Antibody Fv design against a Bacillota MoaD/ThiS family protein

The chemical problem at this site on a MoaD/ThiS family protein from Bacillota was one of mixed charge. Glutamates and arginines lay close together across helices and a neighbouring loop, with little hydrophobic surface between them, so a binder had to accommodate both charges as it displaced their water. All structures and binding outcomes here came from prediction, and none from measurement.

Target sequence: MKVKFFALLREITGLKETDAFQGATVRELLESLCAKYGRRLEEWVFAPREAQGPRSLSGNVIILVNGRAIEHLAGLETPLKKTDEVAIFPKLAGG

Starting Fv: VH: EVQLLESGGGLVQPGGSLRLSCAASGFTLSYYLMMWVRQAPGKGLEWVSSITESGSVTFYADTVKGRFTISRDNSKNTLYLQMNSLRAEDTAVYYCARESSYSPSAFGYWGQGTLVTVSS VL: QSALTQPASVSGSPGQSITISCTGTSSDIGGYTYISWYQQHPGKAPKLMIYDDSKRPSGVSNRFSGSKSGNTASLTISGLQAEDEADYYCSSSESIGTPVFGTGTKVTVL

Predicted structure:
Amino acid sequence: MKVKFFALLREITGLKETDAFQGATVRELLESLCAKYGRRLEEWVFAPREAQGPRSLSGNVIILVNGRAIEHLAGLETPLKKTDEVAIFPKLAGG
Amino acid sequence: EVQLLESGGGLVQPGGSLRLSCAASGFTLSYYLMMWVRQAPGKGLEWVSSITESGSVTFYADTVKGRFTISRDNSKNTLYLQMNSLRAEDTAVYYCARESSYSPSAFGYWGQGTLVTVSS
Amino acid sequence: QSALTQPASVSGSPGQSITISCTGTSSDIGGYTYISWYQQHPGKAPKLMIYDDSKRPSGVSNRFSGSKSGNTASLTISGLQAEDEADYYCSSSESIGTPVFGTGTKVTVL
């Protein structure tokens, strides 16, 4: 699948896009990306844990699957196919 | 109450195999990154292997790549380490550990450890 | 795989402060690398004392403090007590899931 990075996320990853990552869901894809790009990316895409529980999507990013925001799909559990395009945007102050 | 309980250690000859288990209670295993850390008698801590929440990514220390396999069974809330082609230098207490809720770079919960002895 | 270098032992008397150093074999302690510290009593599992260089988990005494400067992290134990006698390990990770542990320091309370 194709993953596109925008704005500050291009600086963190050094990429505008990549096809080197896999995941059956958005959550799995983000786990793979964070394994590569470390805590700098993790802090953008996952919210801090408040207690014991699964990580939730950060309020600091927008994630689109084939142009649709995952909030309108199944969130982090949105299924992904090899042909899907995932776009990740930071929510910037002033923007 | 979060608890981790390792089992499956024992005495094994070089070239043999063992499977370690880490039974988790008080939390859902699949929510957290998990790892195995070993400690040879009288020595320091050595990271062995890690697995992400979903199991989609696994990591191995160079000293164990190709011989050890980390896995999880979420229906049993259990982490595993399959150890093959064991060598004398694999002799250690093996701990499982869970990432802290405070930081993904820190491990706040550890089991008591299980002893693996590799000897002729 | 790199190891973080710690002194083999440090000792102090009750009520004193001691400091344990943790030095990278390269400059990989700086930047986006975060340091944690673990205490281990004989026969027991490690316990997390410091995370993210200087933060304490709930329940850890404020006698324990961490700092990081350049390629060296430090753990300071103030008001040294008998129960502080243990082994101490630093740990760092550039990426999530692949920590490197220090060589360990035995703290003796005289």

Numbering is sequential along each chain. Binder residues carry VH or VL, and all others belong to the target. At the start, CDR-H2 faced the helix bearing E28, E31 and A35, CDR-H1 lay along the loop from R49 to P54, and CDR-H3 and VL surrounded R39.

The first mutant, VH T52->S with VH S103->N, was built from the starting design and was predicted to be the weaker binder. VH S52 kept the threonine's hydrogen bond to E31. VH N103 rested against R39 without the serine's hydrogen bond, and VH P104 lost its contact with R39. This suggested a poorer fit around the arginine, although neither change was tested alone.

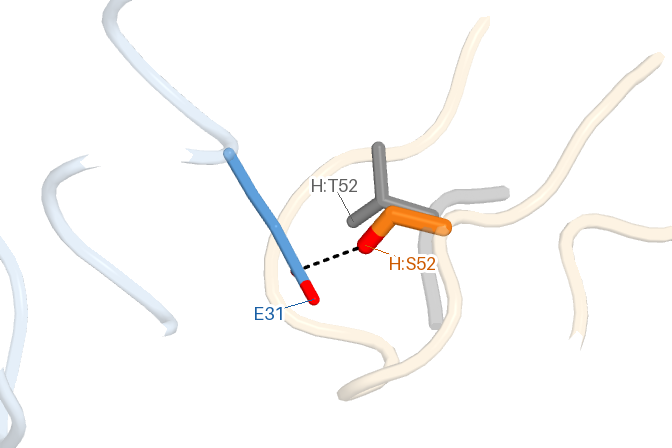
VH T52->S beside target E31, with the old side chain gray, the new one orange and the target blue. Here and below, any dashes link polar atoms that lie close in one sampled model; the text goes by what most predictions agree on, which may be fewer bonds.

In predicted binding, the VL Y34->D mutant was severely impaired. The CDR-L1 tyrosine had lain against R39, and with aspartate the Fv could not be placed reliably. A short carboxylate was apparently no substitute for a broad ring, even beside an arginine.

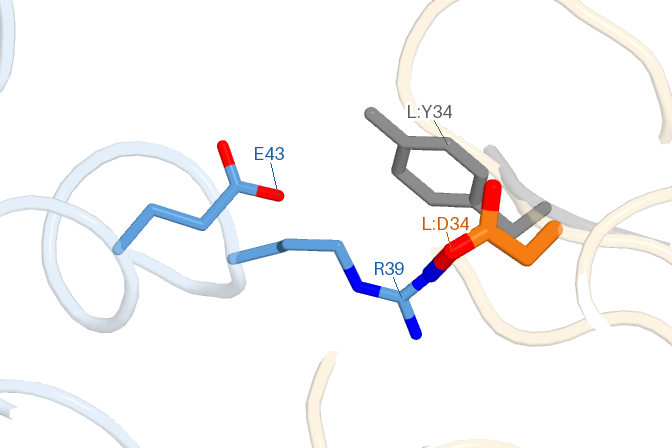
VL Y34->D with target R39 and E43.

Together, VH G26->A and VH Y32->F greatly compromised computed affinity. In CDR-H1, VH G26 had only grazed Q52, while VH Y32 had leaned on R49 and hydrogen-bonded to the G53 backbone. No dependable complex emerged. Phenylalanine lacks the hydroxyl for that bond, and alanine restricts a backbone more than glycine, so either could have contributed.

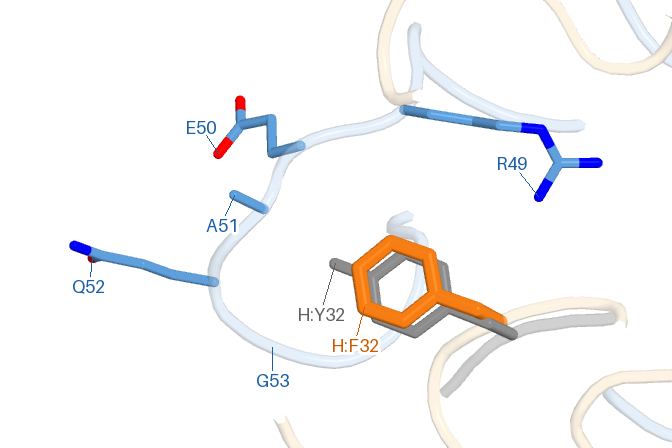
VH Y32->F with the target loop from R49 to G53.

Versus the running best, the VH S54->A mutant was predicted to be much the weaker binder. This CDR-H2 serine had touched E28 and hydrogen-bonded to E31. The mutant's placement was uncertain, but alanine removes only the hydroxyl, which pointed to the importance of a donor for E31.

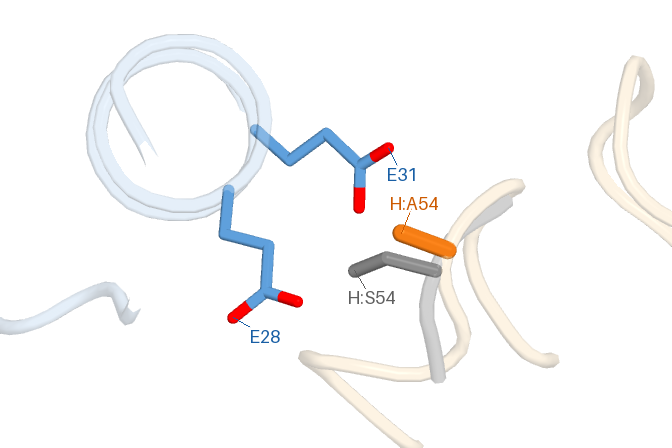
VH S54->A with target E28 and E31.

Once VH E53->Y was made, the modelled interaction stayed about as strong, and the change was not kept. The glutamate had formed salt bridges with R49 and R55 while sitting near the like charge of E31. Tyrosine retained only contact with E31, and the hydrogen bonds from VH T52 and VH S56 disappeared. Relief of repulsion may have offset those losses.

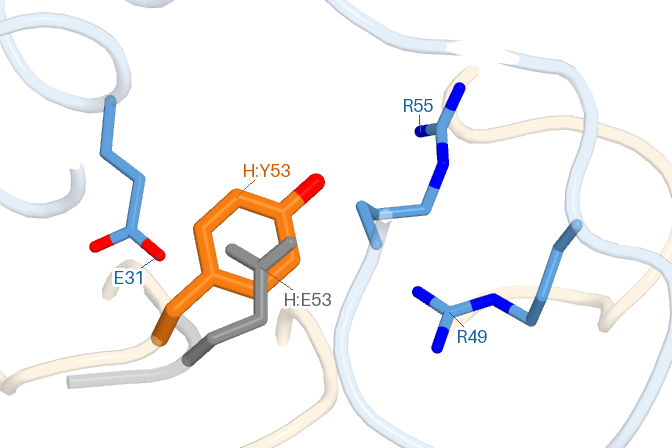
VH E53->Y with target E31, R49 and R55.

With VH Y32->I in place, the binder was expected to fall far short of the running best. No clear binding geometry was found. A branched aliphatic side chain probably could neither match the ring's contact with R49 nor replace its hydrogen bond to the G53 backbone.

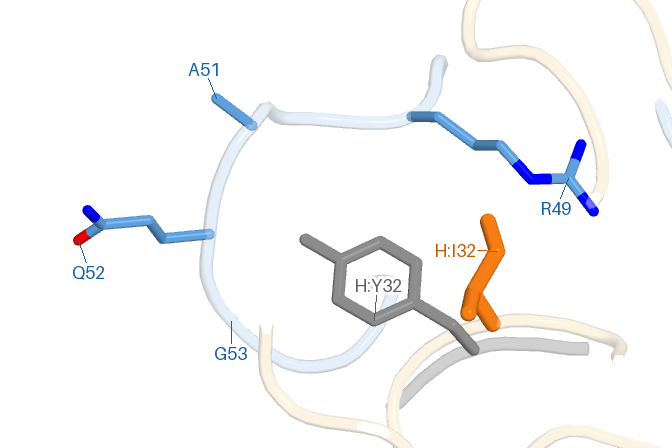
VH Y32->I with target R49, A51, Q52 and G53.

The VH S56->D mutant, again built from the starting design, was by far the weaker binder in prediction. The serine had sat against E28 and hydrogen-bonded to E31. Aspartate presumably put a repelling charge beside these glutamates, though there was no trustworthy complex to confirm it.

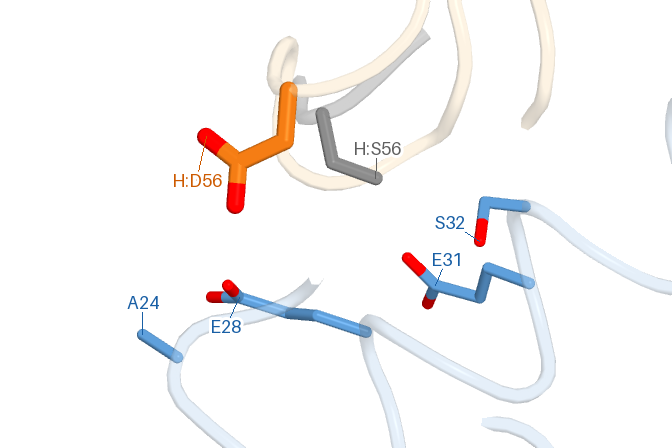
VH S56->D with target A24, E28, E31 and S32.

Binding of the mutant carrying VH Y31->S and VH P104->T was computed to be heavily impaired. VH Y31 had covered G53 and P54, with a backbone hydrogen bond to R49, and VH P104 had rested on R39. The mutant's orientation was unresolved, and losing either ring could have been responsible.

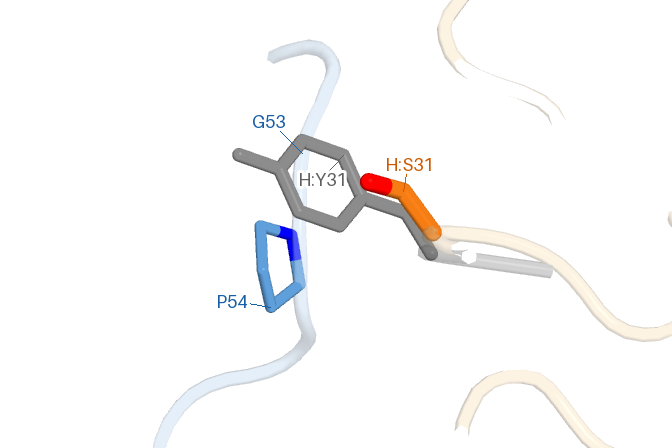
VH Y31->S with target G53 and P54.

The pairing of VH T52->S and VH S101->N boosted predicted affinity and became the running best. VH S52 still bonded to E31, while in CDR-H3 VH N101 settled against R49, where serine had only brushed R49 and A51. VH V57 gained contact with E31, VH P104 with E42, and VL I96 with R39. Asparagine's longer reach plausibly helped, but the gain belonged to the pair.

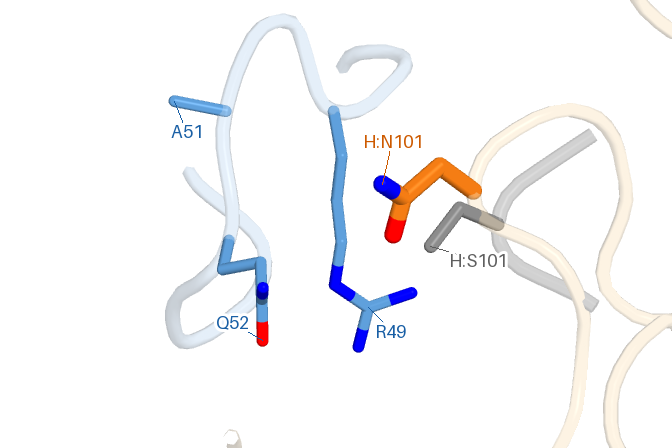
VH S101->N with target R49, A51 and Q52.

Against that design, the mutant with VH T58->I and VH Y102->S was predicted to be the stronger binder, and both changes were carried forward. Neither position touched the target consistently before or after, but VH N101 gained a backbone-to-backbone hydrogen bond with R49. The effect may have been indirect, through loop shape.

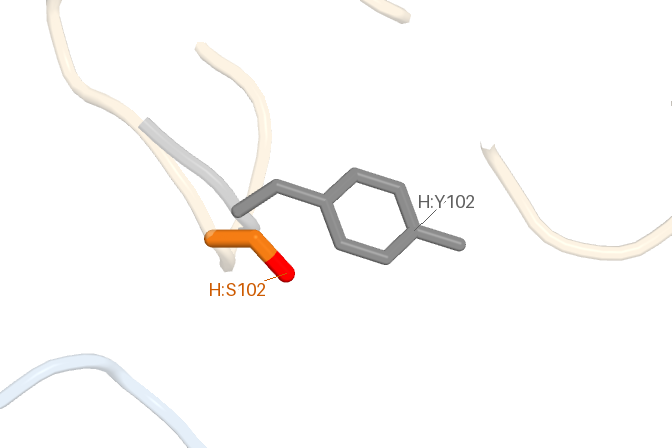
VH Y102->S, with no target residue near enough to draw.

Once VH S54->N and VL D52->E were made, the modelled interaction was badly undermined. VH S54 had touched E28 and held E31 through side-chain and backbone hydrogen bonds, and VL D52 in CDR-L2 had formed a salt bridge with R39. The mutant had no convincing placement. Both changes kept polarity but added length, which perhaps one or both sites could not accommodate.

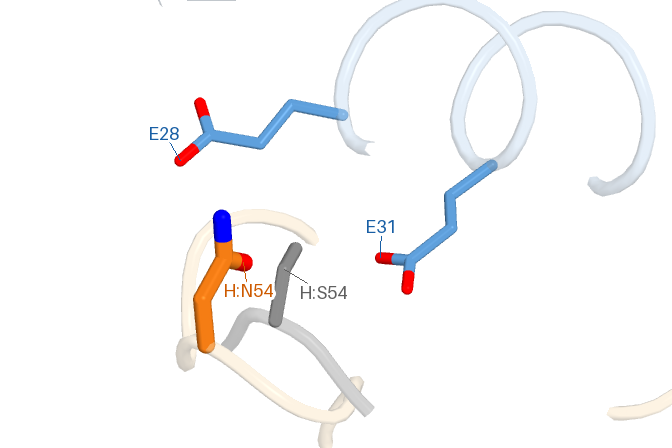
VH S54->N, laid onto the earlier design's pose, with target E28 and E31.

With VH S100->V in place, the binder was expected to underperform the running best. Serine had skimmed R49, and valine made no lasting contact. VH N101 traded its backbone bond with R49 for a hydrogen bond to the A51 backbone. Hydrogen bonds that the running best had acquired from VH S105 to R39 and from VL Y34 to E43 also vanished, suggesting that the branched side chain shifted CDR-H3.

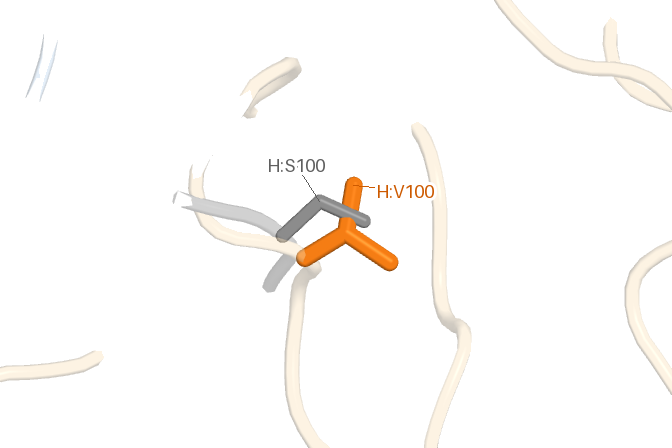
VH S100->V, with no target residue near enough to draw.

The VH F59->W mutant was built from the running best and, as the stronger predicted binder, replaced it. Either ring lay on A35, but the larger indole may have covered this small nonpolar patch better. Nearby, VH E53 gained a backbone hydrogen bond to E31 and contact with R55, while VH S54 lost contact with E28.

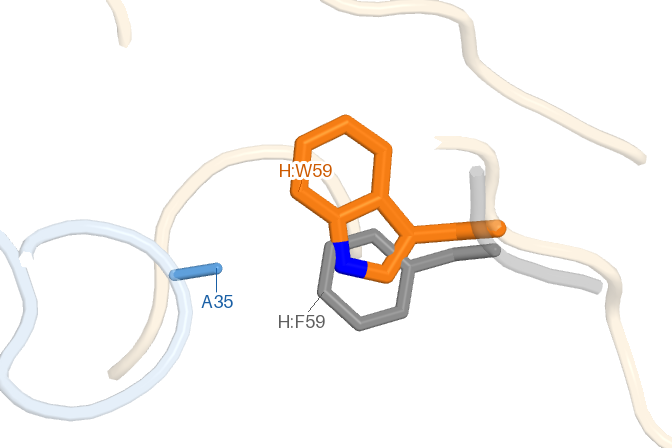
VH F59->W with target A35.

When VL Y34->D was made in this newer background, predicted binding was sharply impaired. Tyrosine had contacted R39 and E43 and hydrogen-bonded to the latter. Aspartate formed a salt bridge with R39 but sat near the negative E43, and VH S105 lost its bond to R39. The new ion pair apparently could not repay the repulsion and the missing ring.

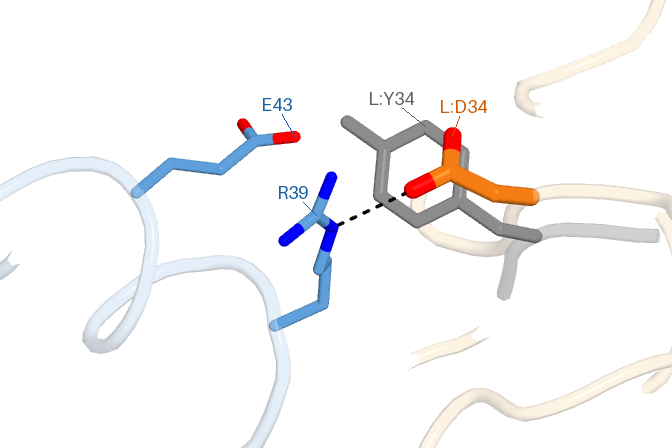
VL Y34->D with target R39 and E43.

The VH E53->P change boosted computed affinity and was kept. By then the glutamate had salt bridges with R27 and R49, contacts with P54 and R55, and backbone-mediated hydrogen bonds with E31 and R55, yet it remained near E31's charge. Proline simply nestled against E31. VH V57 gained contact with S32, and VH N101 lost its backbone bond to R49. Since tyrosine had earlier removed the charge without benefit, proline's compactness or rigidity probably mattered too.

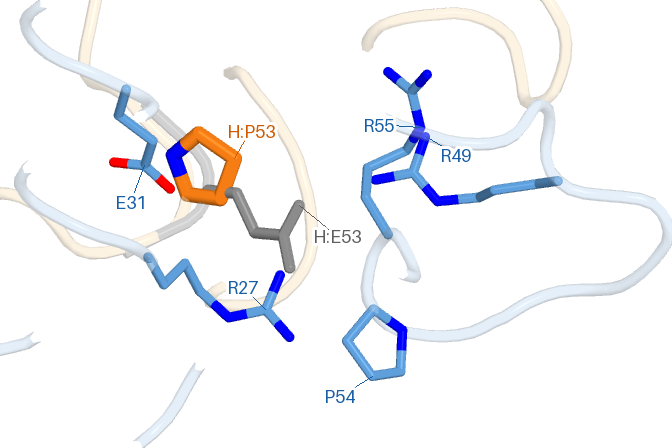
VH E53->P with target R27, E31, R49, P54 and R55.

Versus the running best, the mutant with VH Y31->W and VH S100->G was predicted to bind about equally well, and it was not adopted. Tryptophan preserved the backbone bond to R49 and the contacts with G53 and P54, and also reached Q52. Glycine, like serine, hardly met R49.

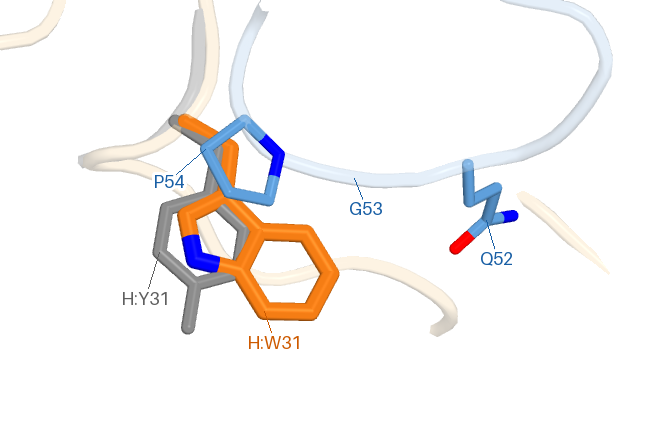
VH Y31->W with target Q52, G53 and P54.

Once VH P53->L was made, the modelled interaction was greatly weakened. Leucine still touched E31, but VH S56 lost its hydrogen bond to that glutamate and VH V57 lost contact with it. Proline may have held CDR-H2 in a shape that an uncharged side chain alone could not.

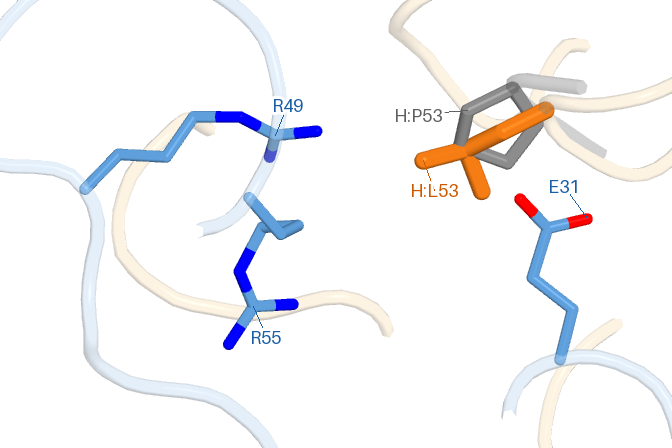
VH P53->L with target E31, R49 and R55.

With VH N101->S and VH S105->E in place, the binder was expected to trail the running best by a wide margin. VH S101 still lay against R49, and VH E105 replaced serine's hydrogen bond to R39 with close contact and a salt bridge. VH G26 lost a backbone hydrogen bond to Q52. These contacts did not readily explain so large a drop.

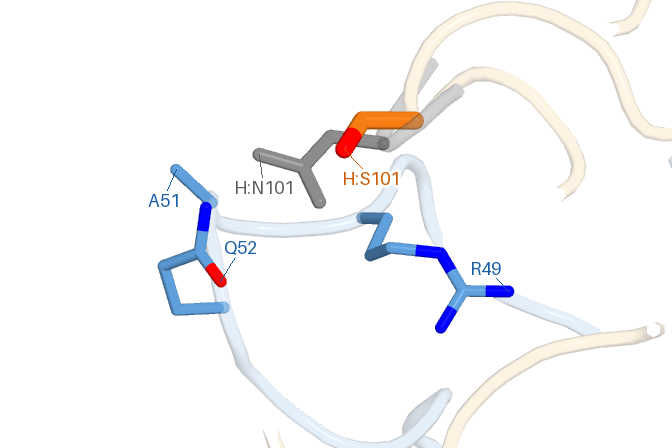
VH N101->S with target R49, A51 and Q52.

The best design overall carried VH T52->S, VH E53->P, VH T58->I, VH F59->W, VH S101->N and VH Y102->S, with VL unchanged. Its interface was modelled with confidence, and it was predicted to bind far better than the start.

Final Fv: VH: EVQLLESGGGLVQPGGSLRLSCAASGFTLSYYLMMWVRQAPGKGLEWVSSISPSGSVIWYADTVKGRFTISRDNSKNTLYLQMNSLRAEDTAVYYCARESNSSPSAFGYWGQGTLVTVSS VL: QSALTQPASVSGSPGQSITISCTGTSSDIGGYTYISWYQQHPGKAPKLMIYDDSKRPSGVSNRFSGSKSGNTASLTISGLQAEDEADYYCSSSESIGTPVFGTGTKVTVL

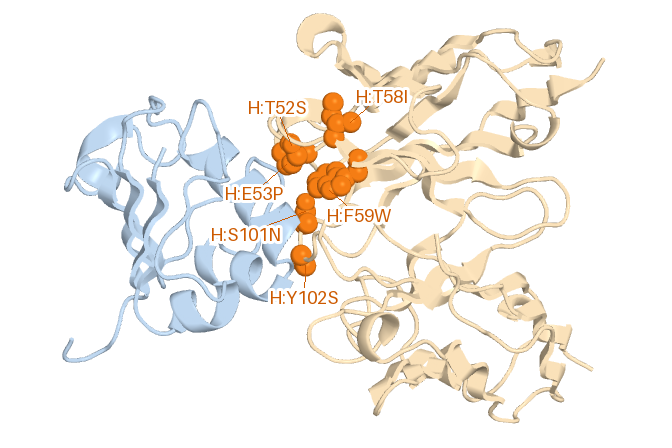
The final complex, with the target pale blue, the binder pale orange and the changed side chains as orange spheres.

Around target E28 and E31, the predictions favored small hydroxyl donors at VH S52, VH S54 and VH S56, beside a rigid, uncharged VH P53, with the large ring of VH W59 over A35. Along the R49 loop they favored an aromatic residue at VH position 31 and tyrosine at VH position 32, while VH E99 kept its salt bridge to R49. VH N101, VH S102 and VH I58, like VH S52, were favored only as members of pairs. R39 was best served by VH S103, VH P104, VH S105 and the salt bridge from VL D52, with VL Y34 spanning R39 and E43. The predictions argued against placing carboxylates near the target's glutamates, stripping contacting rings or hydroxyls, and putting valine at VH position 100. Despite the site's many charges, adding a salt bridge was no guarantee of better predicted binding.